# Side-chain substitutions in an antibody Fv against a bacterial MPN domain protein

The target was a bacterial MPN domain-containing protein.

Target sequence: MGLFGFGKTAVHISRSVYEEILNHARESYPNECCGVLVGANYGGERKIFESHRATNANTDRAHDRYIIEANEFNLIDKMARSQSMDIMGFYHSHPDHPDKPSETDRQEGQTGYSYIIISVKGGKDTSMRSWMIEEDTSPFTEEKIKVLENQ

Starting Fv, with VH and VL each numbered sequentially: VH: QVQLQQSGPRLVRPSQTLSLTCAISGDSVDDSGYSWSWIRQSPSRGLEWLGRTYYRSRWENYYAVSVKSRITVNPDTSRNQFTLQLNSVTPEDTALYYCARVPIFGPLIGVFDYWGQGTLVTVSS VL: QSALTQPASVSGSPGQSITISCTGTSSDVGKGYFVSWYQQHPDKAPKVLLYDVSKRASGVSSRFSGSKSGNTASLTISGLQAEDQADYHCSSKAGANTFVFGGGTKLTVL

All structures and binding outcomes here were computed predictions, not measurements.

Mutant 1. I read VH R56F with VH I104H as a large loss for predicted binding. In the starting design, VH R56 in CDR-H2 hydrogen-bonded to target T111 and lay against Y113, while the backbone of VH I104 in CDR-H3 bonded to target Q110. The mutant could not be placed reliably on the target, and neither substitution could be blamed alone. The starting design remained the incumbent.

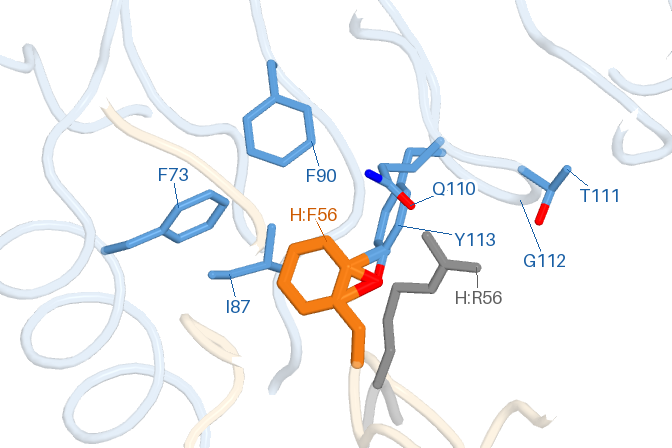
VH R56F, with the old side chain in gray, the new one in orange, and target residues including Q110, T111 and Y113 in blue. The close-ups each come from a single predicted structure, whose polar contacts are dashed; the text goes by what most predictions agree on, which may be fewer bonds.

Mutant 2. VL N97S was predicted to be neutral for binding. Serine at this CDR-L3 position kept the hydrogen bond to target T111 and the backbone bond to target D136, losing only asparagine's side-chain bond to D136. That bond seemed dispensable, and the incumbent stayed.

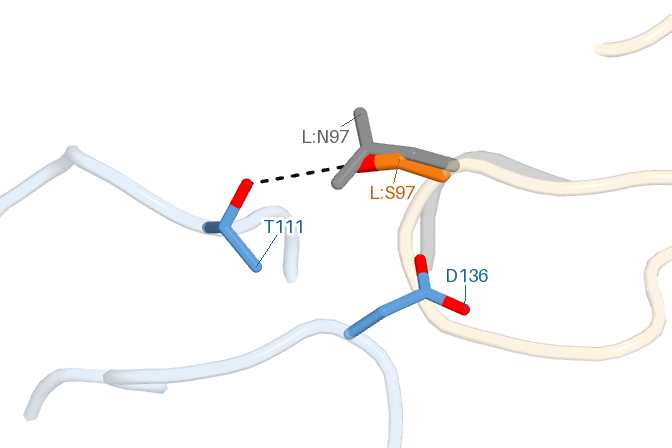
VL N97S beside target T111 and D136.

Mutant 3. After VH Y54T, the Fv was expected to bind as before, so the incumbent held. The CDR-H2 tyrosine had only grazed target Q110, and threonine made no lasting contact. VH R56 picked up a hydrogen bond to target Q110, perhaps offsetting contacts lost at target D86 and T104.

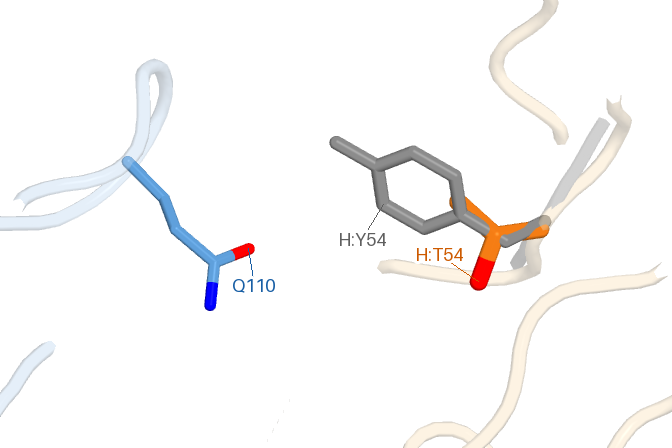
VH Y54T beside target Q110.

Mutant 4. VH Y34F looked like a non-event for predicted binding and was not kept. The CDR-H1 tyrosine had rested against target A70, whereas phenylalanine merely brushed A70 and N74. The hydroxyl apparently contributed little.

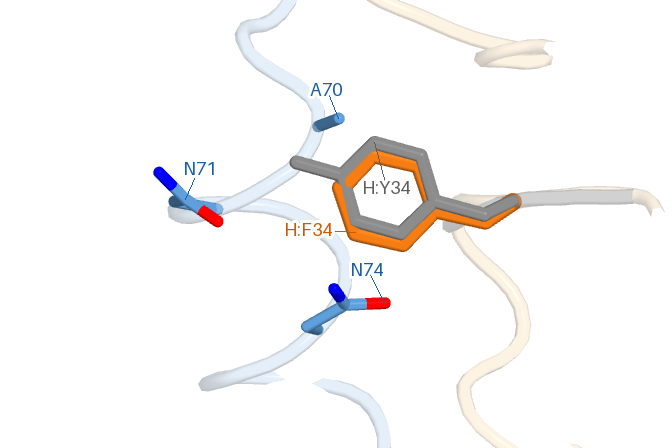
VH Y34F with target A70, N71 and N74.

Mutant 5. VH G106F was unfavorable for modelled binding and was dropped. This CDR-H3 glycine had made a backbone-to-backbone hydrogen bond with target I68. Phenylalanine lost it and leaned on target R65 and E108 instead, while VH P107 came away from target E69. Glycine's small size and flexibility probably let the two backbones meet.

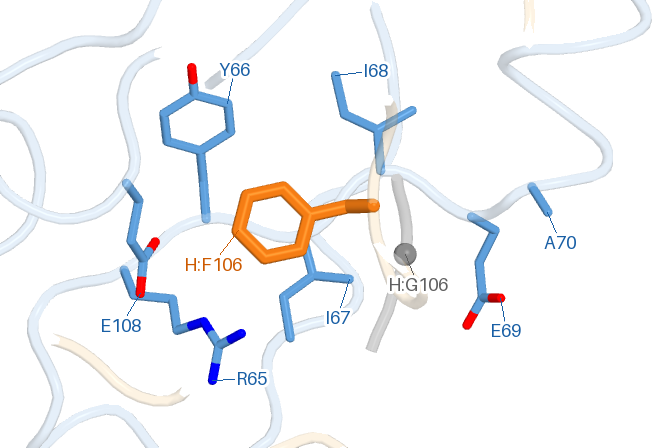
VH G106F with target R65 through A70 and E108.

Mutant 6. With VH D30G, the Fv was predicted to bind much like the incumbent, which stayed. The CDR-H1 aspartate had held target R81 through a salt bridge and a backbone hydrogen bond, but glycine hardly reached it. Surface salt bridges compete with water, which may be why this one was so little missed.

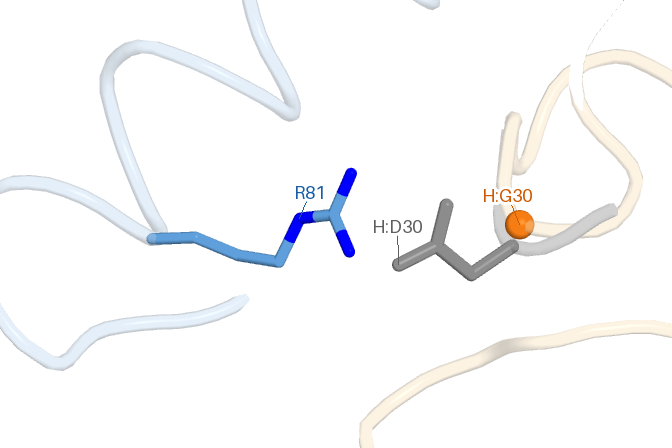
VH D30G beside target R81.

Mutant 7. As I saw it, VH S32R was a loss for predicted binding. The CDR-H1 serine had nestled against target F73 and D77, hydrogen-bonding to the latter. Arginine formed salt bridges with target D77 and D86 but brought its positive charge close to target R81, and VH D31, S57 and F105 each lost a contact. Crowding and repulsion plausibly outweighed the new bridges, and the incumbent stood.

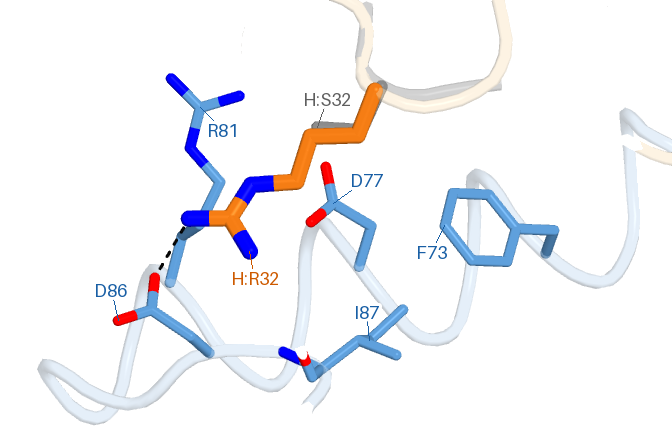
VH S32R among target F73, D77, R81 and D86.

Mutant 8. VL N97D was neutral for computed binding and was not adopted. Like asparagine, aspartate hydrogen-bonded to target T111, and it also reached that residue's backbone. Its own backbone still bonded to target D136, but the side-chain bond gave way to a close approach of negative charges. Together with the serine result, this suggested tolerance for small polar residues.

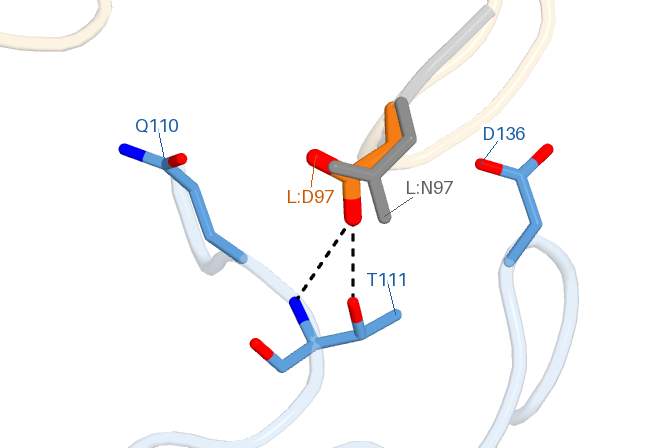
VL N97D with target Q110, T111 and D136.

Mutant 9. After VH D30S, predicted binding was about the same, leaving the incumbent in place. Serine preserved the backbone hydrogen bond to target R81 without the salt bridge. As with glycine, the negative charge appeared unnecessary.

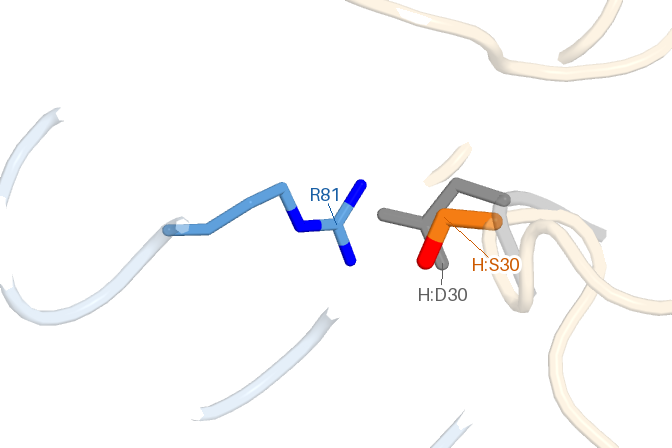
VH D30S beside target R81.

Mutant 10. I counted VH I109L as a non-event for modelled binding, and it was set aside. The CDR-H3 isoleucine had only skimmed target Q110, and leucine found no consistent partner. Reshaping a hydrocarbon side chain probably offered this polar patch nothing new.

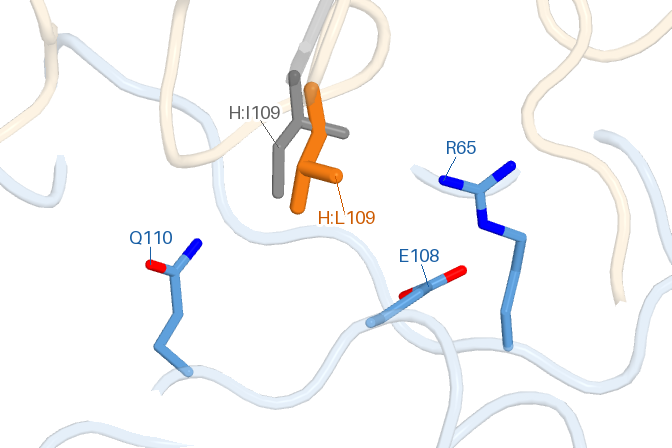
VH I109L with target R65, E108 and Q110.

Mutant 11. VH G33A was favorable for predicted binding and became the incumbent. The CDR-H1 glycine had made a backbone hydrogen bond to target N74, whereas alanine settled against A70 and F73 on the target's helix. Covering that nonpolar surface with a methyl group seemed worth more than the bond and the packing lost by VH D31, F105 and P107.

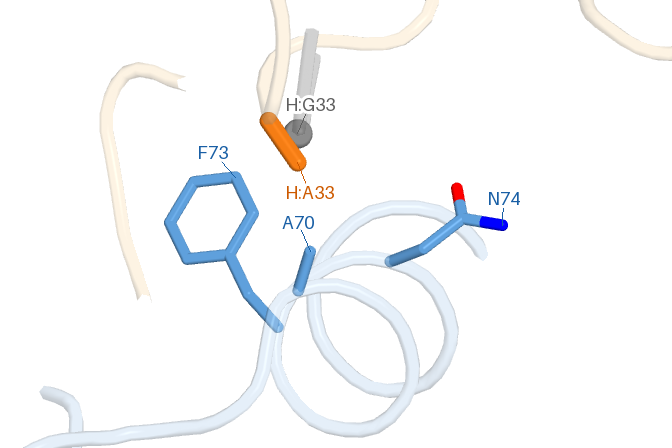
VH G33A with target A70, F73 and N74.

Mutant 12. After VH A33I and VL G32P, the Fv was expected to bind far more loosely, so neither was kept. Isoleucine retained alanine's contacts with target A70 and F73 and extended to N74. In CDR-L1, proline pressed against target E103 and Q107, where glycine had only grazed Q107. The added contacts did not explain the drop. Either isoleucine's bulk or proline's rigid backbone might have strained a loop, but they were not tested separately.

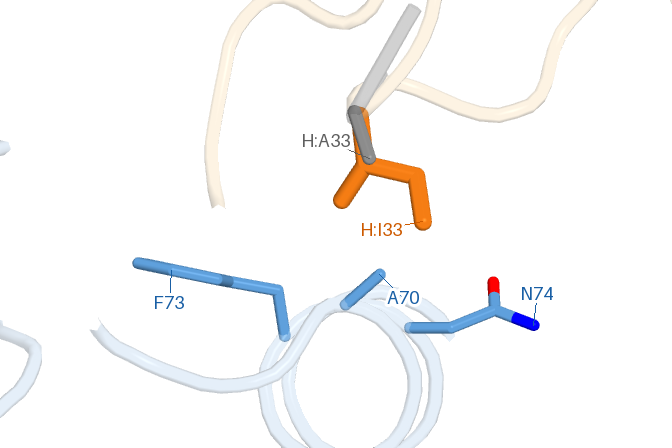
VH A33I with target A70, F73 and N74.

Mutant 13. To my eye, VH I104R was a large gain for predicted binding. In the incumbent, isoleucine had simply lain against target Q110. Arginine hydrogen-bonded to Q110 through both backbone and side chain, and also bonded to target Y113. Meanwhile, VH R56 shifted a hydrogen bond from the backbone of target T111 to that of G112. A long hydrogen-bond donor apparently suited these polar groups better than a hydrocarbon did, and VH I104R joined VH G33A in the incumbent.

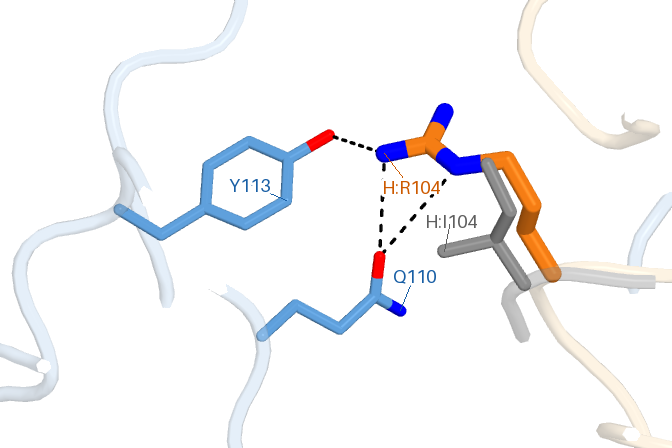
VH I104R with target Q110 and Y113.

Mutant 14. VH I109K with VL D28A was favorable for computed binding, and both entered the incumbent. Lysine formed a salt bridge with target E108, where isoleucine had lacked a stable contact. VL position 28, in CDR-L1, had no regular partner before or after. Elsewhere, VL K93 gained a hydrogen bond to target Q107 as VL K31 lost one, VH D30 lost its salt bridge, and VH S32 left target F73. The bridge to E108 was a plausible cause, although an indirect effect of VL D28A could not be excluded.

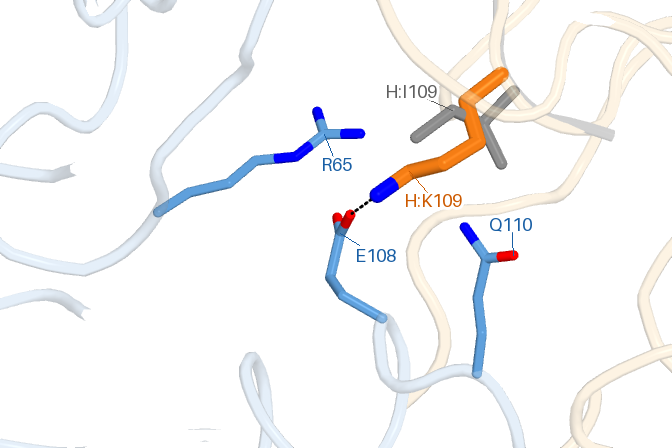
VH I109K with target R65, E108 and Q110.

Mutant 15. After VH K109R and VL F34I, the Fv was predicted to bind as before, and the incumbent was retained. Arginine kept the salt bridge to target E108 and added packing against I67, but approached the target's positive R65. In CDR-L1, isoleucine rested on target E108 as phenylalanine had. Extra packing and repulsion may have cancelled, though the pairing could have hidden individual effects.

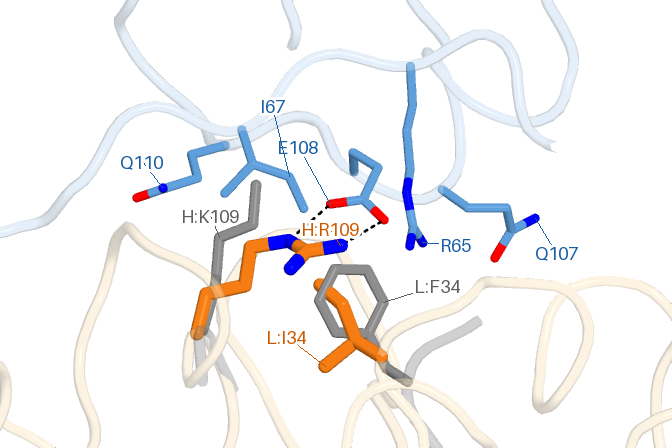
VH K109R and VL F34I with target R65, I67, Q107, E108 and Q110.

The best design overall was mutant 14, which carried VH G33A, VH I104R, VH I109K and VL D28A. It was predicted to bind far better than the start, with a confidently modelled interface.

Final sequence: VH: QVQLQQSGPRLVRPSQTLSLTCAISGDSVDDSAYSWSWIRQSPSRGLEWLGRTYYRSRWENYYAVSVKSRITVNPDTSRNQFTLQLNSVTPEDTALYYCARVPRFGPLKGVFDYWGQGTLVTVSS VL: QSALTQPASVSGSPGQSITISCTGTSSAVGKGYFVSWYQQHPDKAPKVLLYDVSKRASGVSSRFSGSKSGNTASLTISGLQAEDQADYHCSSKAGANTFVFGGGTKLTVL

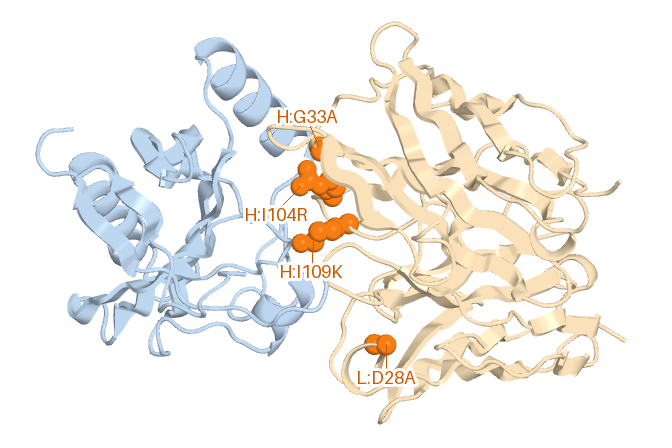
The final complex, with the target in pale blue, the Fv in pale orange, and side chains that differ from the start as orange spheres.

Against this target, the predictions favored a CDR-H3 with long, basic side chains: above all arginine at VH 104, bonding to target Q110 and Y113, and probably lysine or arginine at VH 109, facing target E108. They favored small residues where the fit looked close, with alanine at VH 33 against target A70, serine at VH 32 by target D77, and glycine at VH 106 along the backbone of target I68.

The final interface also rested on the aromatic VH F105 against target F73, F90 and Y113, on VH R56 at target G112 and Y113, and on VL 96 to 98 around target D136. Of these, only VL 97 was varied alone, and it accepted other small polar residues. VH 30, 34 and 54 likewise tolerated the substitutions tried.

The predictions argued against bulky side chains at VH 32 and VH 106, even ones that made new contacts. They also disfavored VH R56F with VH I104H, and VH A33I with VL G32P, although those warnings applied only to the pairs.